The binder, a nanobody, covered a mixed surface on an ACT domain-containing protein from Rhodospirillales: the end of a helix, a loop bearing an exposed phenylalanine, and neighbouring acidic and basic side chains. All structures were models, and every effect on binding came from a calculation rather than an experiment.

Target: MTRPLPACATVYCFSILAEAEPGVMPRVLQLFAKRGLVPTRWHSDVTGQGGRELSIDVQVNGLDVAAGDYIARCLRQVFQVETVLTSQKHVGQQHQVQRQR

Starting binder: QVQLQESGGGLVQAGGSLRLSCAASGNIFSNKKMGWYRQAPGKERELVAGINSNGGAGYADSVKGRFTISRDNAKNTVYLQMNSLKPEDTAVYYCAVGRGGRLRSPADPSYWGQGTQVTVSS

Backbone model:
């Protein structure tokens, strides 16, 4: 009967900078998989001088702040990872509340 | 200027343990990768263990399960606990500070220690 409200309209975003090594992306992906999560977006680029940097942008729906922060701490424990920045975007708030379109 | 001072090397029998320490001068320690490289005679210097600024560690396959790297940012010190030592671990061990976020190739470090000899006899 009850359909969940769009309370999962928050998208948790991870911006990861790491050394460009073959094992990094599998290691990052495993951290989400271990928690039963499927990233809703994944984008990676090899960048930087000589192609030595790896940028990974990951989005996941429905994470609360505590779960998102925990995953960020786990990501920072990967040796090759240099930086993990997190942000949240509110899909309903960005598209529906502000515009009502 | 950053200076790195290693200690804890020496002679040990196979199966034994040593703990290396590397004290850094200056205030670069908290946001840099730190690591231990080693160089055996006639071989290239290789990364043995590294630790990022958040404490995340990485190891060469040859030492996984036997060596543990750690850091104490308050003391500007990085440690390498070496257990179950083998004769093939014999080398000069160098403490190093990463360049930017890199600590892999021997060309990556910004600063090196003078090295400490580890000799493992059979």
């Amino acid at each position: 009967m009850t359909r969940p409200l769009p309370a999962c309209a928050t998208v948790y975003c991870f911006s990861i900078l790491a050394e460009a090594e073959p094992g990094v992306m599998p290691r990052v992906l495993q951290l989400f998989a271990k928690r039963g999560l499927v990233p809703t977006r994944w984008h990676s680029d090899v960048t930087g001088q000589g192609g030595r940097e790896l940028s990974i942008d990951v989005q996941v729906n429905g994470l609360d702040v505590a779960a998102g922060d925990y995953i960020a701490r786990c990501l920072r424990q990967v040796f090759q990872v240099e930086t993990v920045l997190t942000s949240q975007k509110h899909v309903g708030q960005q598209h529906q509340v502000q515009r009502q379109r | 200027q950053v200076q790195l001072q290693e200690s804890g090397g020496g002679l040990v029998q196979a199966g034994g343990s040593l703990r290396l320490s590397c004290a850094a001068s200056g205030n670069i320690f908290s946001n840099k990768k730190m690591g231990w490289y080693r160089q055996a005679p006639g071989k290239e210097r290789e990364l043995v263990a590294g630790i990022n600024s958040n404490g995340g560690a990485g190891y060469a396959d040859s030492v996984k399960g036997r060596f543990t790297i750690s850091r104490d940012n308050a003391k500007n010190t990085v440690y390498l606990q070496m257990n179950s030592l083998k004769p093939e671990d014999t080398a000069v061990y160098y403490c190093a500070v990463g360049r930017g976020g890199r600590l892999r190739s021997p060309a990556d470090p910004s600063y090196w220690g003078q090295g400490t000899q580890v000799t493992v006899s059979s």

Numbering runs sequentially along each chain, without an antibody scheme. Each candidate was made from, and compared with, the best design so far, called the template.

## Candidate 1: position 101

Replacing glycine 101 with aspartate in CDR3 lowered predicted affinity. Glycine had only grazed target Glu19 and Glu82. Aspartate lay against Glu82, where the meeting of negative charges was probably unfavorable.

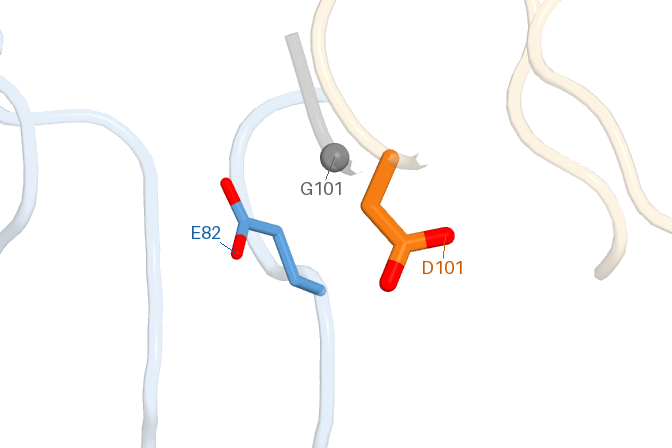
Glycine 101 to aspartate beside target Glu82, with the old side chain gray, the new one orange and target residues blue. Only one of the repeated predictions is pictured each time, with dashes for its possible hydrogen bonds; some don't hold up in repeat predictions, and the text doesn't count them.

## Candidate 2: position 57

Alanine 57 to histidine, in CDR2, scored below the template. Both residues merely brushed target Gln77 and Phe79, so the contacts did not explain the decline.

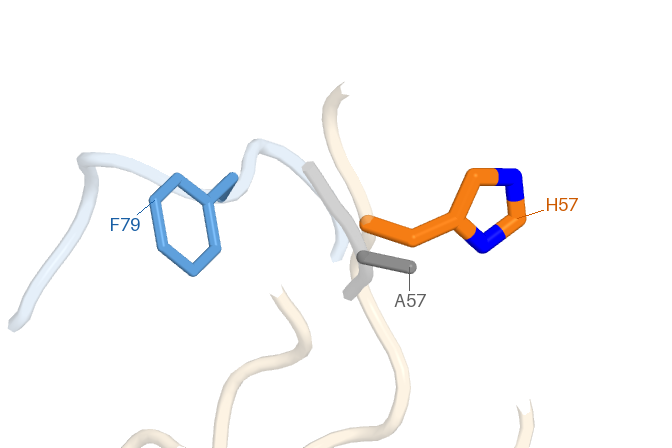
Alanine 57 to histidine near target Phe79.

## Candidate 3: position 56

With glycine 56 to asparagine in CDR2, predicted affinity fell sharply. Glycine had sat lightly against target Arg76, Gln77 and Phe79, whereas the candidate could not be placed reliably on the target.

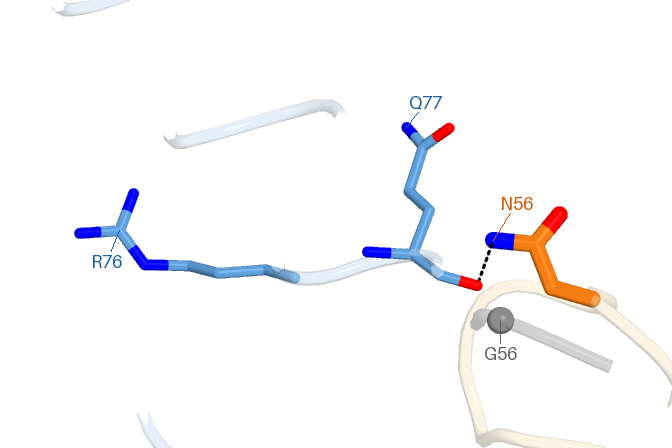
Glycine 56 to asparagine near target Arg76 and Gln77.

## Candidate 4: position 56

Glycine 56 to serine scored far below the template. Even this small side chain left the binding mode uncertain, suggesting that the loop needed glycine's lack of bulk or its unusual backbone freedom.

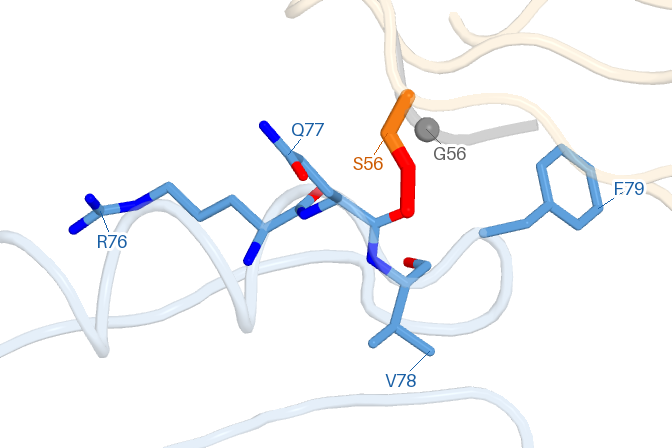
Glycine 56 to serine beside target Arg76 through Phe79.

## Candidate 5: positions 56, 102 and 108

Glycine 56 to proline, arginine 102 to histidine and aspartate 108 to asparagine together cut predicted affinity steeply. No dependable complex emerged. Losing Gly56 might have sufficed, but the CDR3 replacements also removed Arg102, which had rested on target Arg52, and the charge behind Asp108's salt bridge to that residue.

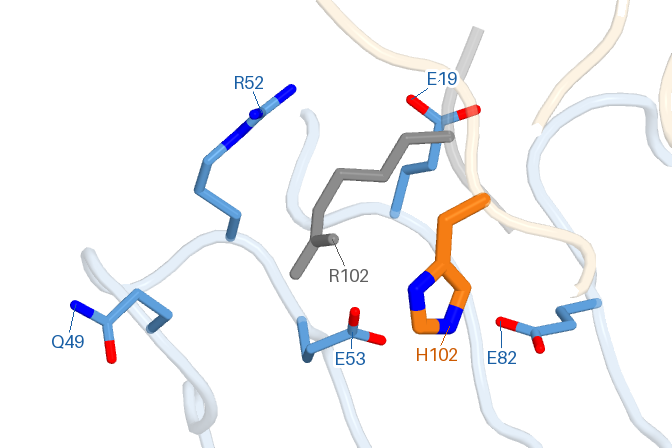
Arginine 102 to histidine near target Glu19 and Arg52, with the candidate laid onto the template's pose.

## Candidate 6: position 102

Arginine 102 to leucine raised predicted affinity, and the candidate became the template. Arginine had placed its positive charge next to target Arg52. Leucine packed against both Arg52 and Glu19 without that repulsion, while the backbone of binder Leu103 gained a hydrogen bond to Glu19. Either effect could have helped.

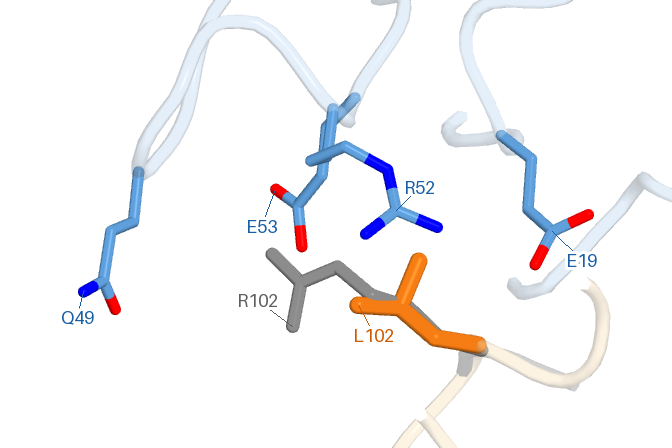
Arginine 102 to leucine near target Glu19 and Arg52.

## Candidate 7: positions 33, 52 and 102

Combining lysine 33 to tyrosine, asparagine 52 to arginine and leucine 102 to valine gave a score far below the template's. In CDR1, Lys33 had formed a salt bridge with target Glu19, and in CDR2, Asn52 had hydrogen-bonded to the target backbone at Arg76, Val78 and Phe79. The candidate lacked a trustworthy pose, and no single replacement could be blamed.

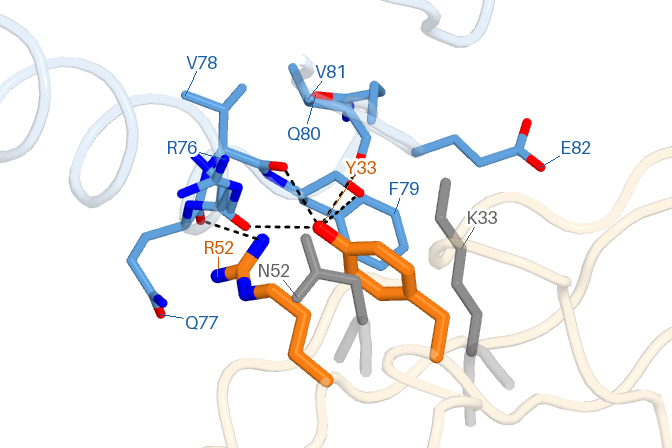
Asparagine 52 to arginine and lysine 33 to tyrosine along target Arg76 through Glu82.

## Candidate 8: position 54

Asparagine 54 to tyrosine, in CDR2, scored above the template and was carried forward. Tyrosine kept asparagine's packing on target Arg76 and its backbone hydrogen bond to Gln77. It also reached the strand, lying on Thr83 and hydrogen-bonding to the Val84 backbone, which plausibly explained the gain. Binder Lys33 added a hydrogen bond to the target's Gln80 backbone.

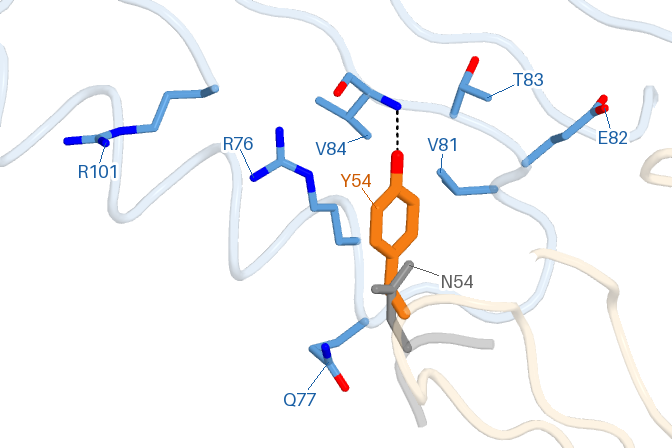
Asparagine 54 to tyrosine near target Arg76, Thr83 and Val84.

## Candidate 9: position 105

Serine 105 to tyrosine, in CDR3, left predicted affinity about level. Serine had made no lasting contact, and the ring now leaned on target Arg52. That addition alone was apparently too little, and the template stayed.

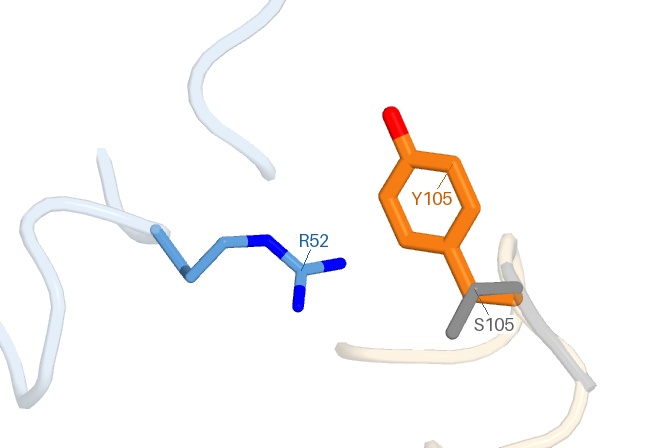
Serine 105 to tyrosine beside target Arg52.

## Candidate 10: positions 50, 55 and 108

Predicted affinity dropped heavily with glycine 50 to arginine, glycine 55 to alanine and aspartate 108 to isoleucine. In CDR2, Arg50 packed on target Phe79, which glycine had only skimmed, and Ala55 remained marginal at Gln77. Isoleucine gave up the salt bridge to target Arg52, while binder Leu102 and Leu103 lost their packing on Arg52 and Phe79, respectively. A loosened CDR3 was a plausible cause, though no replacement was isolated.

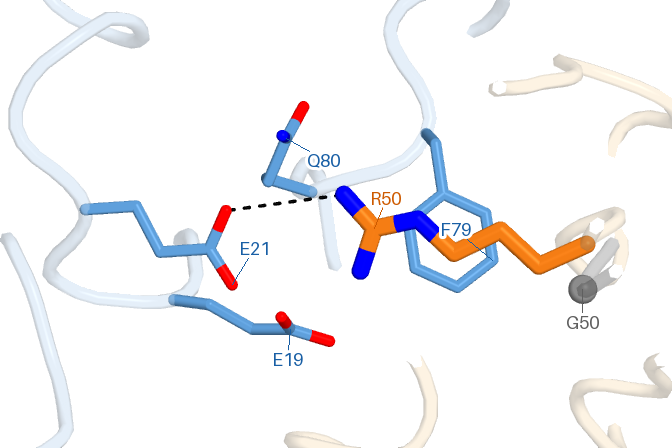
Glycine 50 to arginine near target Phe79 and Gln80.

## Candidate 11: position 52

Asparagine 52 to tyrosine scored far below the template. The compact amide had hydrogen-bonded to the target backbone at Arg76, Val78 and Val81. A bulky ring probably could not reproduce that fit, and the model found no convincing placement.

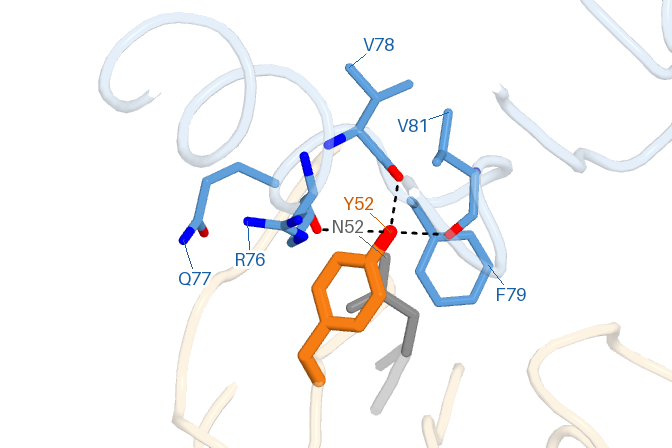
Asparagine 52 to tyrosine near target Arg76, Val78 and Val81.

## Candidate 12: positions 33, 50 and 56

Lysine 33 to methionine, glycine 50 to glutamate and glycine 56 to alanine brought a large fall in predicted affinity. The binding mode was unresolved. The candidate lacked the charge that paired with target Glu19, added an acid near Phe79 and gave position 56 a side chain, any of which might have contributed.

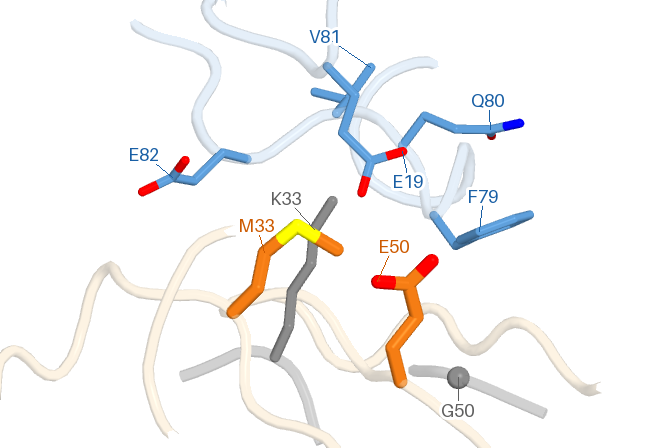
Lysine 33 to methionine and glycine 50 to glutamate near target Glu19, Phe79 and Gln80.

## Candidate 13: positions 53, 104 and 105

Serine 53 to histidine, arginine 104 to threonine and serine 105 to tyrosine together scored above the template and succeeded it. His53 in CDR2, like serine, hardly met target Glu82. In CDR3, Arg104 had formed a salt bridge with target Glu21 but sat near the like-charged Arg52. Threonine instead hydrogen-bonded to Glu19 through both side chain and backbone.

Tyr105 hydrogen-bonded to Glu21 and packed against it and Arg52, and the binder's framework Leu47 came to rest on target Phe79. Since tyrosine alone had made little difference, the shorter residue at 104 may have opened its way to Glu21, but the credit belonged to the combination.

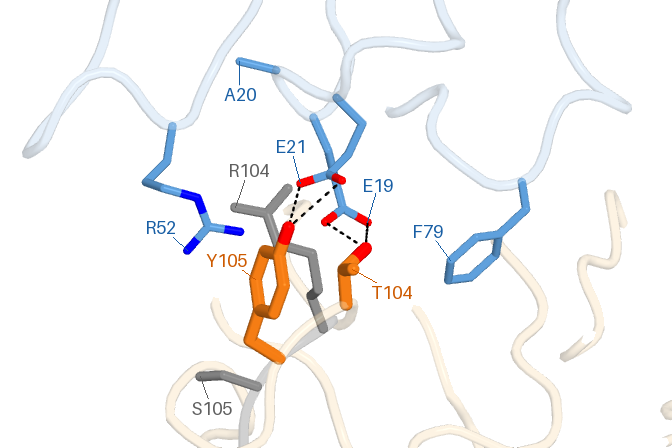
Arginine 104 to threonine and serine 105 to tyrosine near target Glu19, Glu21 and Arg52.

## Candidate 14: position 33

Lysine 33 to leucine sent predicted affinity far down. Leucine packed on target Gln80 and Glu82 but could supply neither the Glu19 salt bridge nor the hydrogen bonds to the Phe79 and Gln80 backbone. Binder Tyr105 also lost its hold on Glu21, suggesting that the disturbance spread to CDR3.

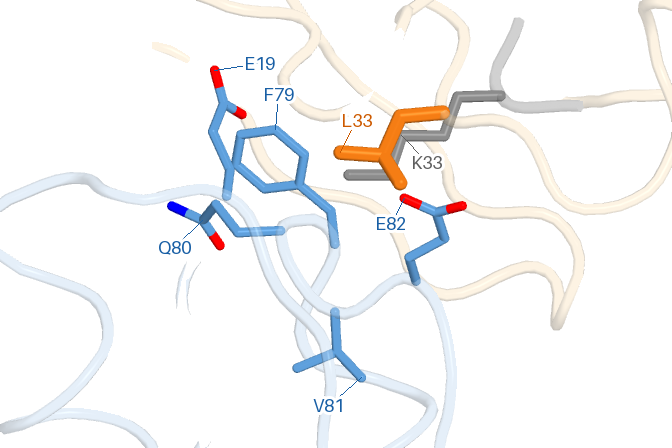
Lysine 33 to leucine near target Glu19, Gln80 and Glu82.

## Candidate 15: position 54

Tyrosine 54 to proline scored below the template. Proline retained the contacts with target Arg76 and Gln77 but no longer reached Thr83 or Val84, supporting the value of tyrosine's reach. Binder Leu47 also came off Phe79.

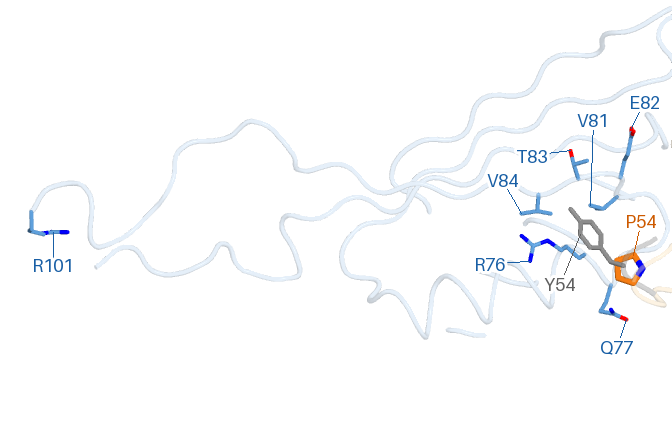
Tyrosine 54 to proline near target Arg76, Thr83 and Val84.

## Candidate 16: position 33

Predicted affinity fell with lysine 33 to valine. Valine packed on target Glu19, Phe79 and Gln80 without lysine's polar bonds. The binder shifted, its Lys32 forming a salt bridge with target Glu53 while Leu103 and Thr104 lost their backbone hydrogen bonds to Glu19. As with leucine, nonpolar contact seemed a poor substitute for the amino group.

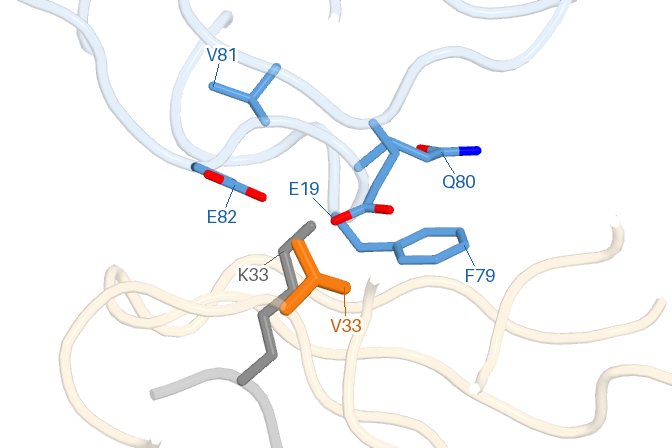
Lysine 33 to valine near target Glu19, Phe79 and Gln80.

## Candidate 17: positions 28, 32 and 102

Isoleucine 28 to aspartate, lysine 32 to histidine and leucine 102 to arginine scored on a par with the template, which was kept. Neither CDR1 position engaged the target steadily, before or after. Arginine restored the like-charge pairing with target Arg52 but, like leucine, now packed on Glu19 too. Leucine's earlier advantage may therefore have depended on context, or the CDR1 replacements may have offset a cost.

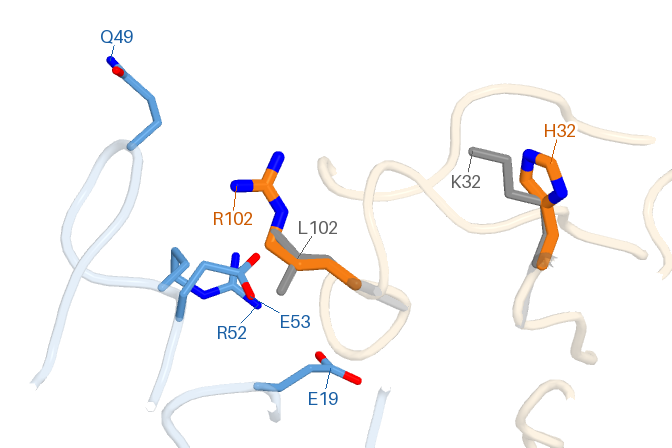
Leucine 102 to arginine and lysine 32 to histidine, with target Glu19, Arg52 and Glu53.

## Candidate 18: position 103

Leucine 103 to proline, in CDR3, scored far below the template. Leucine had packed on target Phe79 and hydrogen-bonded through its backbone to Glu19. Proline, which has no backbone NH and restricts loop shape, kept neither contact. Binder Leu47 and Leu102 lost their packing too, consistent with a wider loosening.

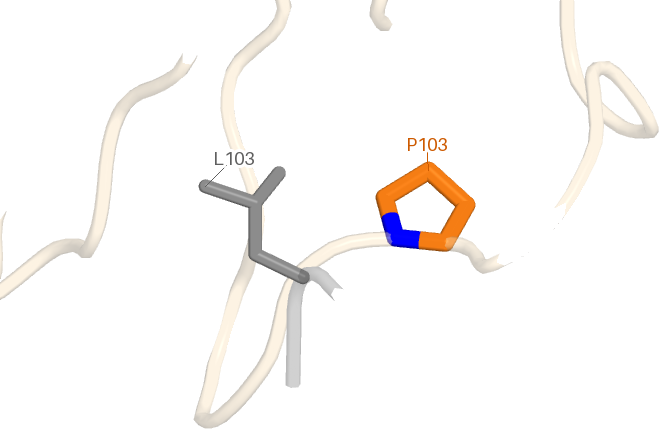
Leucine 103 to proline, with the old binder laid onto the new pose and no target residue close enough to draw.

## The resulting design

Candidate 13 was the best overall, with a confidently modelled interface and predicted affinity far above the start. It carried serine 53 to histidine, asparagine 54 to tyrosine, arginine 102 to leucine, arginine 104 to threonine and serine 105 to tyrosine.

Final binder: QVQLQESGGGLVQAGGSLRLSCAASGNIFSNKKMGWYRQAPGKERELVAGINHYGGAGYADSVKGRFTISRDNAKNTVYLQMNSLKPEDTAVYYCAVGRGGLLTYPADPSYWGQGTQVTVSS

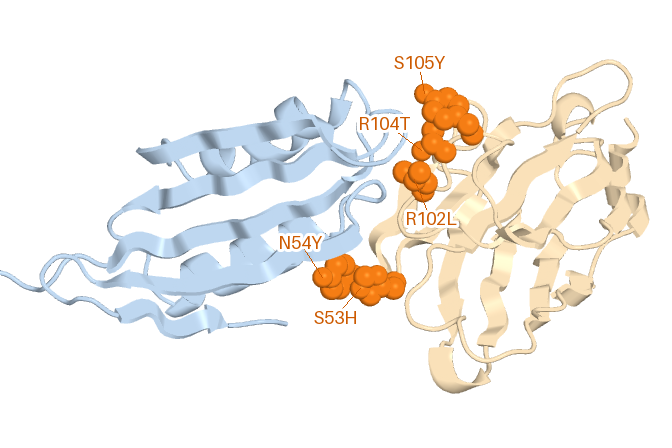
The final complex, with the target pale blue, the binder pale orange and side chains that differ from the start as orange spheres.

## What the target wanted

The predictions favored polar partners around target Glu19: a lysine at binder position 33, a free backbone NH at 103 and, as part of a combination, threonine at 104. Target Phe79 suited nonpolar packing from binder Leu103 and Leu47. The backbone around the helix end called for a compact hydrogen-bonding residue, binder Asn52, with a long aromatic at 54 reaching target Thr83 and Val84 and glycine at 56.

In the best model, target Arg52 was met by binder Asp108, Leu102 and Tyr105, with the tyrosine also engaging Glu21. The case for leucine at 102 was less firm, and Asp108 was never tested alone. The predictions argued against nonpolar residues at binder position 33, bulk at 52, any side chain at 56, proline at 54 or 103, and an acid at 101 facing target Glu82.